Side-chain requirements of a minibinder against LGG-1

LGG-1 is an autophagy protein of the Atg8 family. The site considered here spans helix, strand and loop, and combines hydrophobic side chains with several charged ones. All structures and effects on binding described below come from computation, not experiment.

Target sequence: MKWAYKEENNFEKRRAEGDKIRRKYPDRIPVIVEKAPKSKLHDLDKKKYLVPSDLTVGQFYFLIRKRIQLRPEDALFFFVNNVIPQTMTTMGQLYQDHHEEDLFLYIAYSDESVYGGEVEKKE

Starting binder, 65 residues: GLSPEQQEAYKDGMELFLFYKKAQGNISPEKEKNYLSFLRDLFVEDYGFTEEQADQALAEFQAAQ

Computed backbone of the complex, before any changes:
């Protein structure tokens, strides 16, 4: 996936910011949230979130659903390194396992359960 | 007061806080404060609350439990 946050901010800038956040706010997780490339969901106007370490993935779903104005019946999937995280996992655990070298956790969201919306070619 | 959009954010914030409290069970005052600080920042930065409006909302969330 091509992350807008990485295109707008070079690695050195991202790493310096991530390091500052982690030192100043050790109980918060810096997260970048962007729409998966082929998803038909609304783009978020805000990409960077500083969330409590003990917030679960399921609780973060609830937050994101509200921000993109999803109905209860609409599907939403998160992807971290192309894998759907379990809803009971905390953001702190997800960060420990999956943060990038710039010290940010990257989460893609989609209306489909397959990362990147990859499907068979149209016929 | 609050605009219609801010009123909806307030309602959503209350739901988020109560959901967090229920899901986490017994949480320390420090963890609750950190979560409330997260909601405060969301209200001010994303929904245009003044700091006083956000602090008042958080106080009301705490009183509601």
């Amino acid at each position: 996936m091509k992350w807008a946050y990485k295109e707008e901010n070079n690695f050195e800038k991202r790493r310096a910011e991530g390091d500052k956040i982690r030192r100043k706010y050790p109980d918060r997780i810096p997260v970048i949230v962007e729409k998966a490339p082929k998803s038909k969901l609304h783009d978020l106007d805000k990409k960077k979130y500083l969330v409590p370490s003990d917030l679960t993935v399921g609780q973060f779903y609830f937050l994101i659903r509200k921000r993109i104005q999803l109905r209860p019946e609409d599907a939403l999937f998160f992807f971290v390194n192309n894998v759907i995280p379990q809803t009971m996992t905390t953001m702190g655990q997800l960060y420990q396992d999956h943060h990038e070298e710039d010290l940010f956790l990257y989460i893609a969201y989609s209306d489909e359960s397959v990362y990147g919306g990859e499907v068979e070619k149209k016929e | 007061g609050l605009s219609p959009e801010q009123q909806e954010a307030y309602k959503d914030g209350m739901e988020l806080f109560l959901f967090y409290k229920k899901a986490q069970g017994n949480i320390s005052p420090e963890k609750e404060k950190n979560y409330l600080s997260f909601l405060r920042d969301l209200f001010v930065e994303d929904y245009g609350f003044t700091e006083e409006q956000a602090d008042q909302a958080l106080a009301e969330f705490q009183a509601a439990q």

The binder initially engages the site with two helices. In the first, L16 rests against target F62 and L63, F19 meets target Q59, and D12 and E15 pair with target K66. Binder Y20 and the loop residue Q24 hydrogen-bond to target D54. In the second helix, Y35 and F38 together cover target V51, P52 and L55, while acidic residues face target R28, K46 and R67. Each variant is made from the best binder so far, the current lead.

Carrying D12W and L16K, the binder is predicted to interact with the target far more weakly than the starting design does. The mutations remove a salt bridge to target K66 and put a charge where leucine lay against target F62 and L63. Either could be costly, but the variant cannot be placed reliably, so its contacts are unknown.

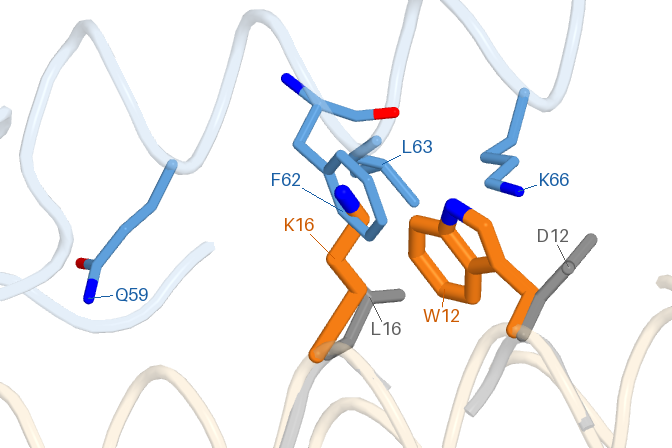
L16K and D12W laid onto the earlier pose near target Q59, F62, L63 and K66, with old side chains gray, new ones orange and target residues blue. In every panel, a dashed line is a polar contact in that particular model; the text follows the consensus of the predictions, so the two can differ.

According to the prediction, E8K, I27P and K31G make the binder better at holding the target. Binder K8 now grazes target K66, position 27 still has no stable contact, and position 31 still only brushes target D54. Elsewhere, binder A23 and Q24 gain contacts with target Q59, and binder F38 with target L63, while some packing on target D54 and P52 is lost. A small adjustment of the helices may be responsible, though no single mutation can be credited. All three are carried forward in the current lead.

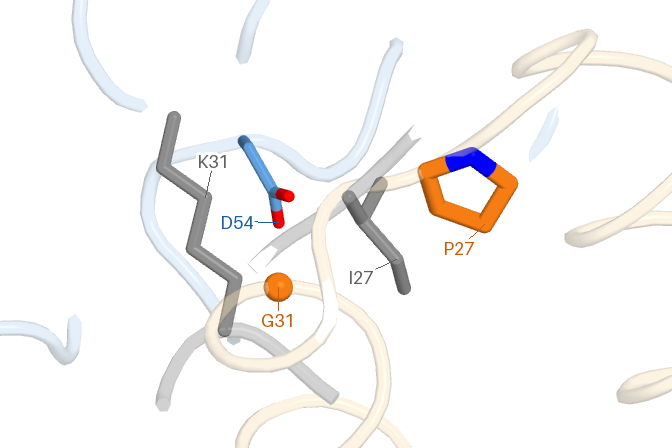
K31G and I27P, shown with target D54.

With Y20M, N34M and D46E, binding is expected to fall sharply relative to the current lead. Methionine cannot reproduce the side-chain hydrogen bonds to target D54 and the backbone of target D27, and glutamate lengthens the acid paired with target K46 and R67. No dependable arrangement of the complex emerges.

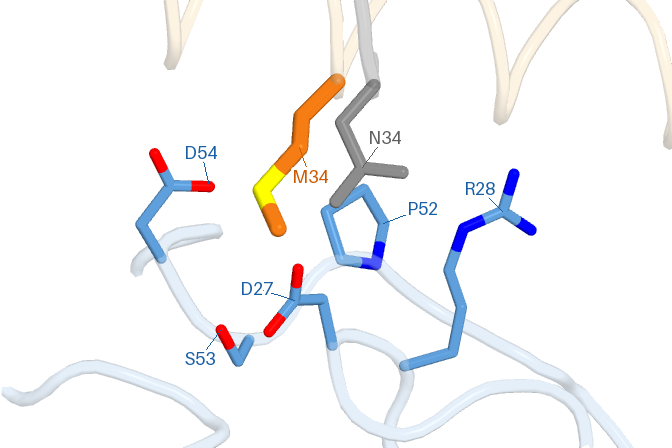
N34M beside target D27, R28 and P52.

L16Y and Y35L likely give a much poorer binder than the current lead. A larger, more polar ring replaces the leucine on target F62 and L63, while the side chain on target L55 shrinks. Hydrophobic fit may suffer at both places, although the new geometry is uncertain.

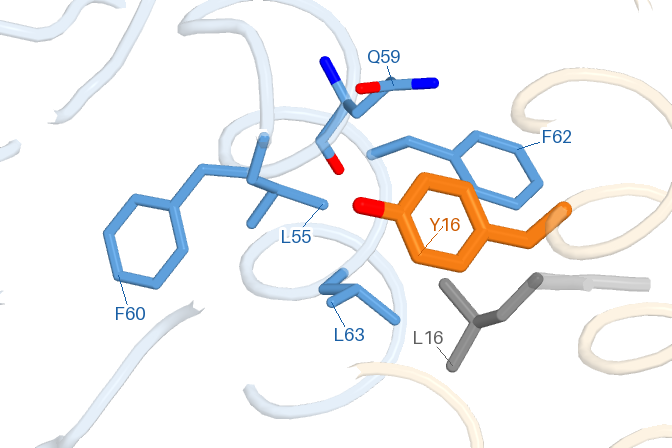
L16Y among target L55, F62 and L63.

The F19V and Q24N variant is modelled to bind less tightly than the current lead. Binder F19 lies against target Q59 and F62, and binder Q24 hydrogen-bonds to target Q59 and the D54 backbone. Both replacements are shorter and may fail to reach these partners.

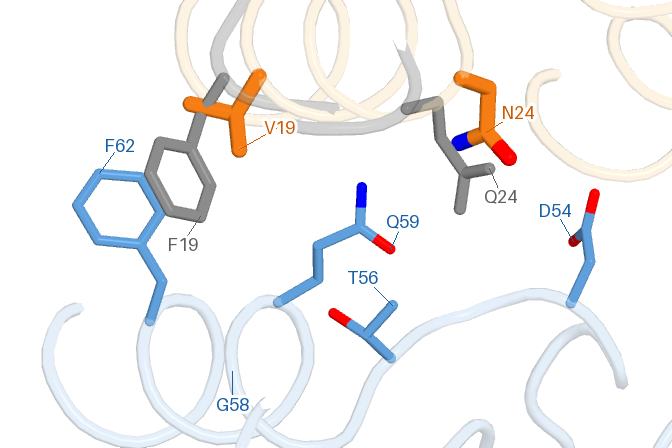
F19V and Q24N with target D54, Q59 and F62.

Carrying Q24R and Y47F, the binder forms a weaker predicted interaction than the current lead. Phenylalanine lacks the hydroxyl with which binder Y47 can bond to target R67, and arginine changes the length and charge of the loop residue facing target D54. Their separate effects are unresolved.

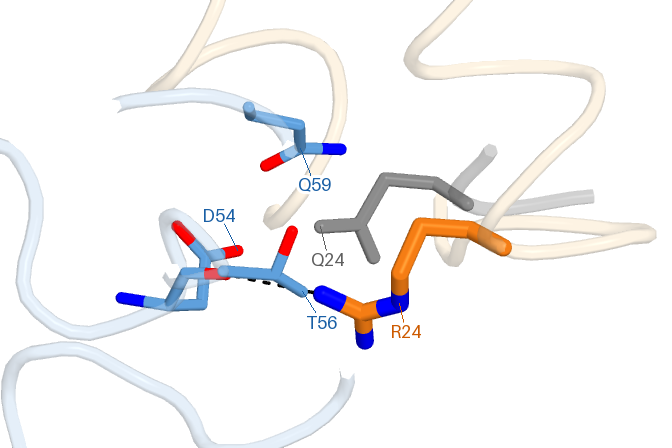
Q24R near target D54, T56 and Q59.

The prediction is that Q24Y, S37W and Y47E make the binder much worse at holding the target. The original residues all form hydrogen bonds: position 24 to target D54 and Q59, 37 to target R28, and 47 to target R67. Bulky rings may not fit the first two positions, and an acid near target R67 does not rescue the combination.

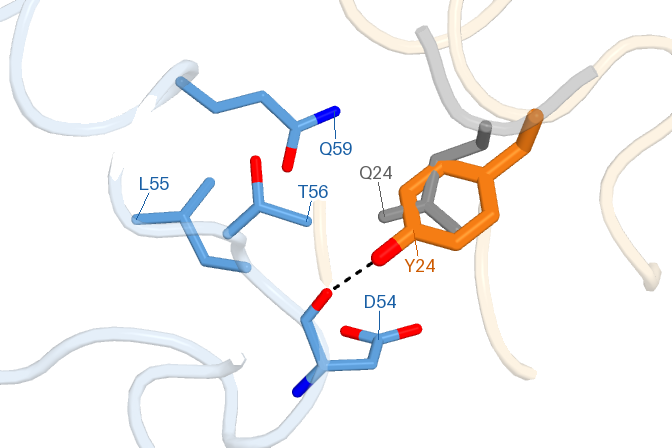
Q24Y alongside target D54, L55 and Q59.

Once L16K, F19L and N34D are introduced, binding is expected to drop far below that of the current lead. Lysine again replaces a hydrophobic contact with target F62 and L63, and the ring on target Q59 and F62 is lost. Aspartate also cannot donate asparagine's hydrogen bond to the backbone of target D27.

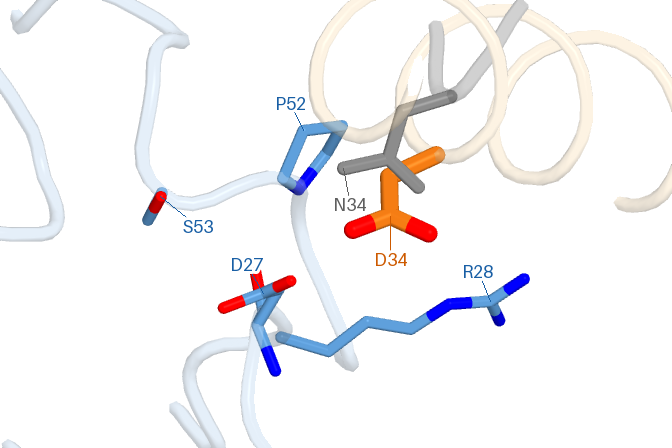
N34D with target D27, R28 and P52.

E15V, F19L and Y20K together likely make a poorer binder than the current lead. The first helix gives up its E15 salt bridge to target K66 and the aromatic residues facing target D54, Q59 and F62. Lysine could in principle pair with target D54, but the model is too uncertain to show this.

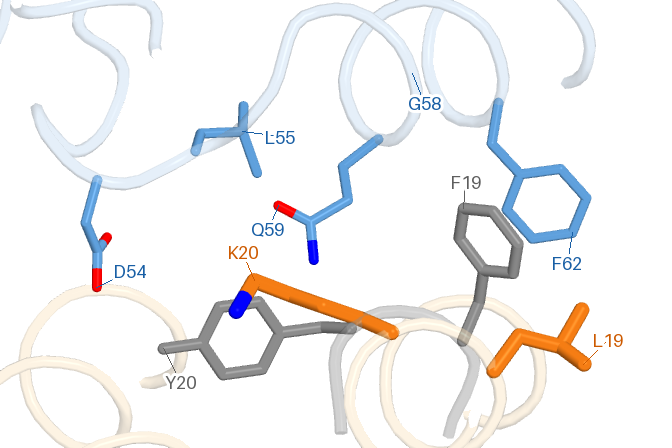
F19L and Y20K laid onto the earlier pose, near target D54, Q59 and F62.

The E30S and Y35D variant is computed to bind far less tightly than the current lead. Binder E30 has no lasting contact, whereas Y35 leans on target L55. A short, charged side chain would suit that leucine poorly, though an effect of E30S cannot be excluded.

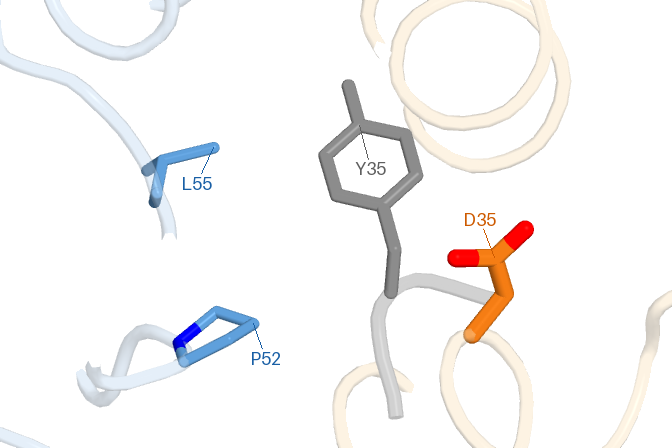
Y35D next to target P52 and L55.

With L16H and Y35T, the modelled interaction is much weaker than that of the current lead. More polar residues replace those covering target L55, F62 and L63. As with L16Y and Y35L, disturbed hydrophobic packing is a plausible cause, but the two positions again change together.

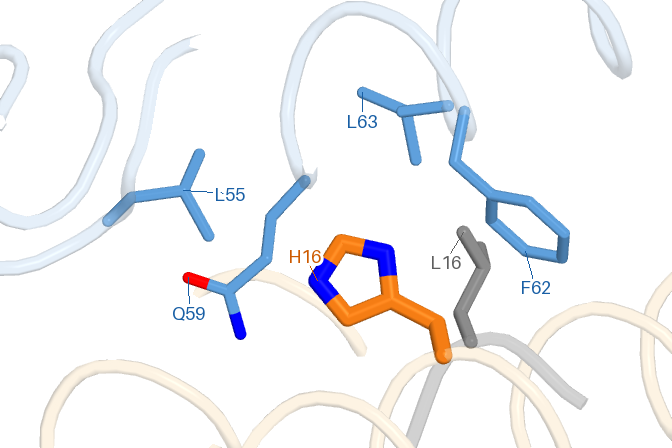
L16H amid target L55, F62 and L63.

According to the prediction, D12Y, Y20I and E30N leave the binder far worse at holding the target. Tyrosine removes a negative charge beside target K66, and isoleucine has no hydroxyl to offer target D54. Position 30 has no stable contact to lose, and where the new side chains settle is unclear.

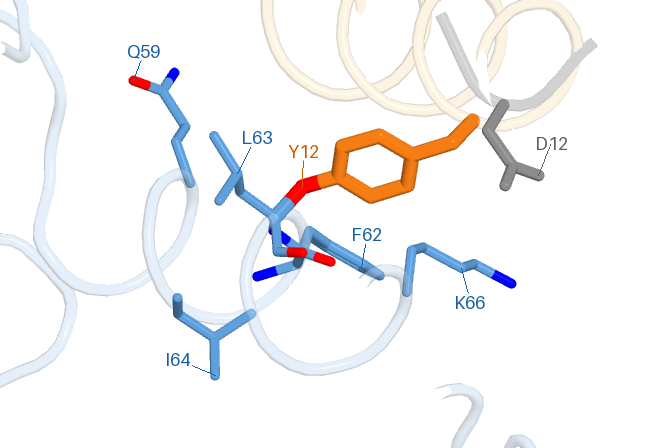
D12Y near target F62, L63 and K66.

When F19I, D41I and E45Q are combined, a large decrease in binding is expected relative to the current lead. The binder loses its ring against target Q59 and F62, its salt bridge to target R28, and an acid that just reaches target K46. Both shape and charge may therefore match the site less well.

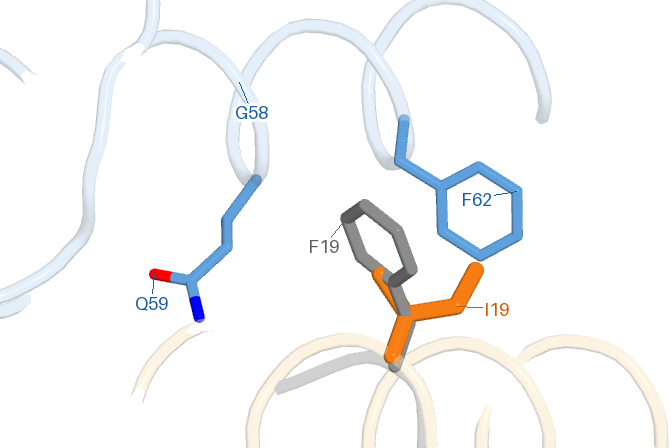
F19I laid onto the earlier pose, beside target G58, Q59 and F62.

Y20L, A23L and G31K likely yield a poorer binder than the current lead. Leucine at position 20 cannot keep the side-chain hydrogen bond to target D54, and at 23 it may crowd target Q59, where alanine fits. G31K restores the starting residue, which only skimmed target D54.

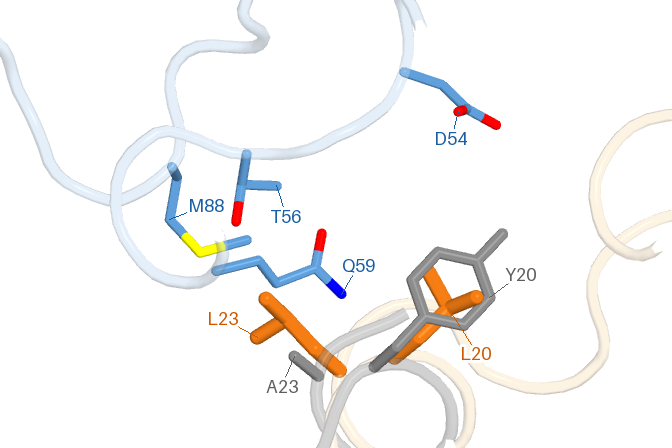
A23L and Y20L with target D54, T56 and Q59.

The variant with F19M, G31Y and S37Y is predicted to bind much less tightly than the current lead. A flexible chain replaces the ring on target Q59 and F62, while large rings replace small residues near target D54 and R28. Looser packing and crowding are both possible, with no trustworthy structure to distinguish them.

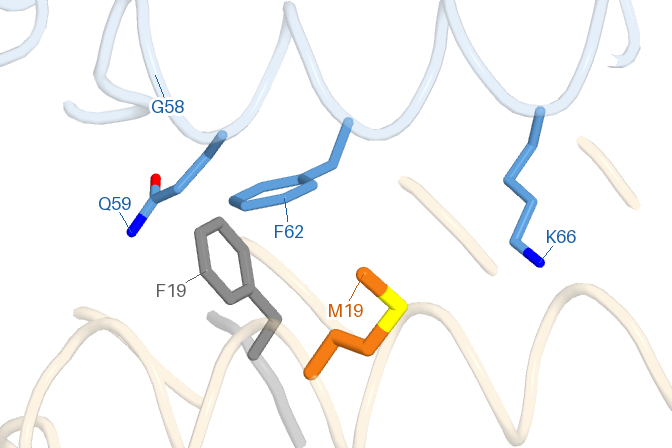
F19M near target Q59, F62 and K66.

Carrying A23N, N34K and D46E, the binder forms a far weaker computed interaction than the current lead. Each side chain grows, at positions contacting target Q59, target D27, and target K46 and R67, respectively. D46E preserves charge but might misalign its salt bridges; neither variant containing it tests that alone.

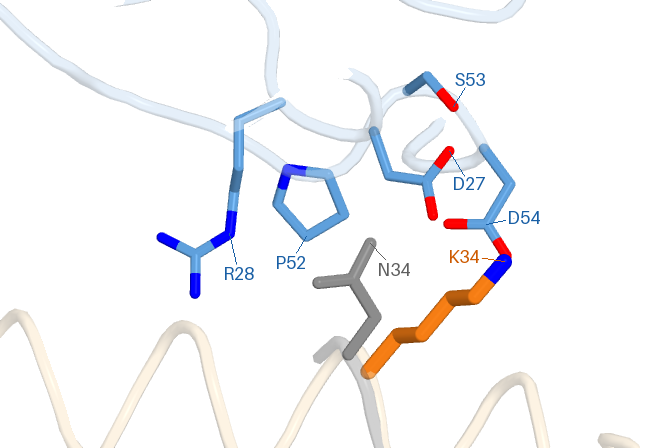
N34K beside target D27, R28 and D54.

In the prediction, Q24Y and F38W make the binder much worse at holding the target. Binder F38 nestles among target L50, V51, P52 and L63, a space that may be too small for tryptophan. The glutamine bonded to target D54 and Q59 is lost too, so size at position 38 is only one candidate explanation.

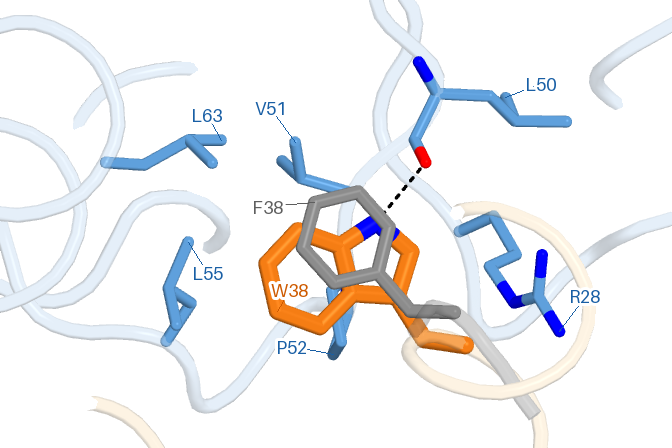
F38W among target L50, V51, P52 and L63.

With Y35W and E45R, binding is expected to decrease relative to the current lead. Tryptophan enlarges the ring on target L55, and arginine brings a like charge toward target K46. The loss is smaller than in the other variants altering binder Y35, perhaps because a ring remains, although the accompanying mutations differ.

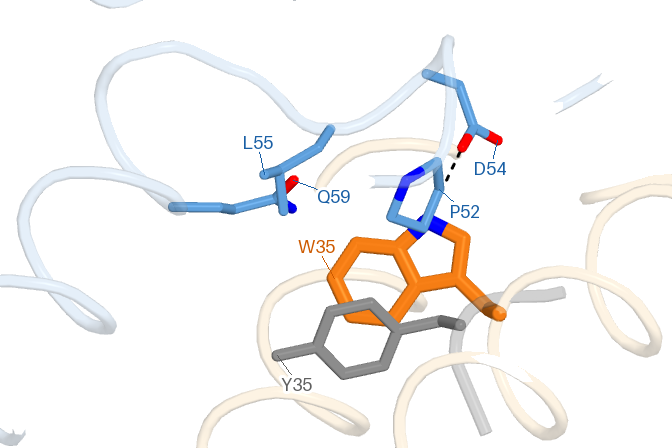
Y35W with target P52, D54 and L55.

E5K and A23T likely give a far better binder than the current lead, and both are kept. Where alanine simply rested against target Q59, threonine forms a hydrogen bond to it, while position 5 has no stable contact before or after. Binder E15 shifts its packing from target F62 to K66, and binder Q24 and N34 lose their bonds to target Q59 and D27, respectively. A compact hydroxyl-bearing residue may suit position 23 better than the larger leucine or asparagine, but E5K could also contribute.

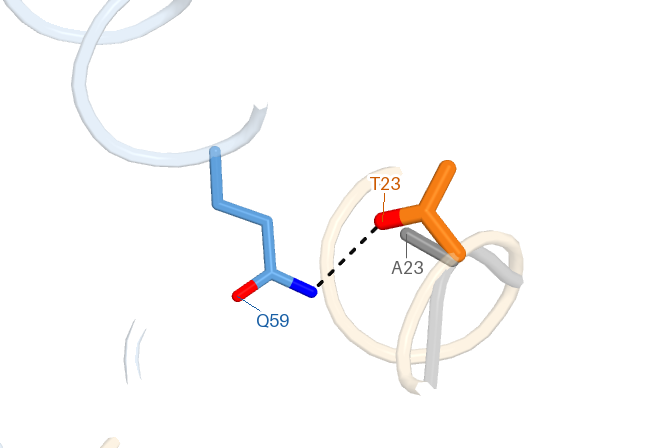
A23T beside target Q59.

The best design overall thus carries E5K, E8K, A23T, I27P and K31G. It is predicted to bind far better than the starting design, through a confidently modelled interface.

Final sequence: GLSPKQQKAYKDGMELFLFYKKTQGNPSPEGEKNYLSFLRDLFVEDYGFTEEQADQALAEFQAAQ

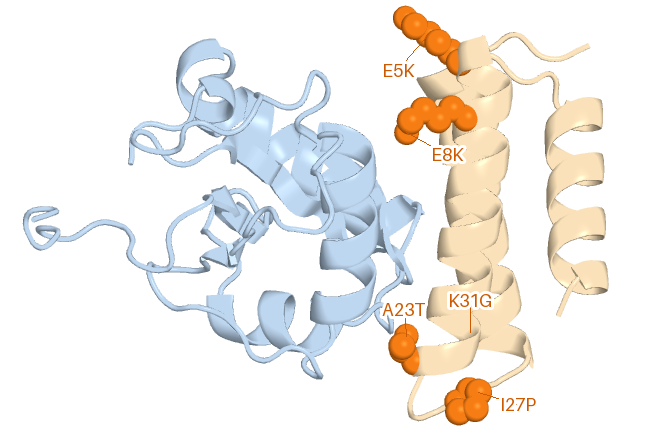
The final complex, with the target pale blue, the binder pale orange and side chains that differ from the start as orange spheres.

The predictions favor a binder with a closely fitted hydrophobic center: leucine at 16 against target F62 and L63, phenylalanine at 19 against target Q59 and F62, tyrosine at 35 on target L55, and phenylalanine at 38 among target L50, V51, P52 and L63. Around it, they favor acids facing the basic rim, with binder D12 and E15 at target K66, binder D41 at target R28, and binder D46 at target K46 and R67. Hydrogen bonds complete the interface, from binder Y20 and Q24 to target D54, T23 to target Q59, S37 to target R28, and Y47 to target R67.

They disfavor variants that put charge or polarity at binder positions 16 and 35, remove the rings at 19 and 20, enlarge 37 or 38, or strip acids from the rim. Because every variant combines mutations, these preferences remain inferences. Both predicted gains leave the central hydrophobic residues intact and change the binder at the edge of the interface or beyond it.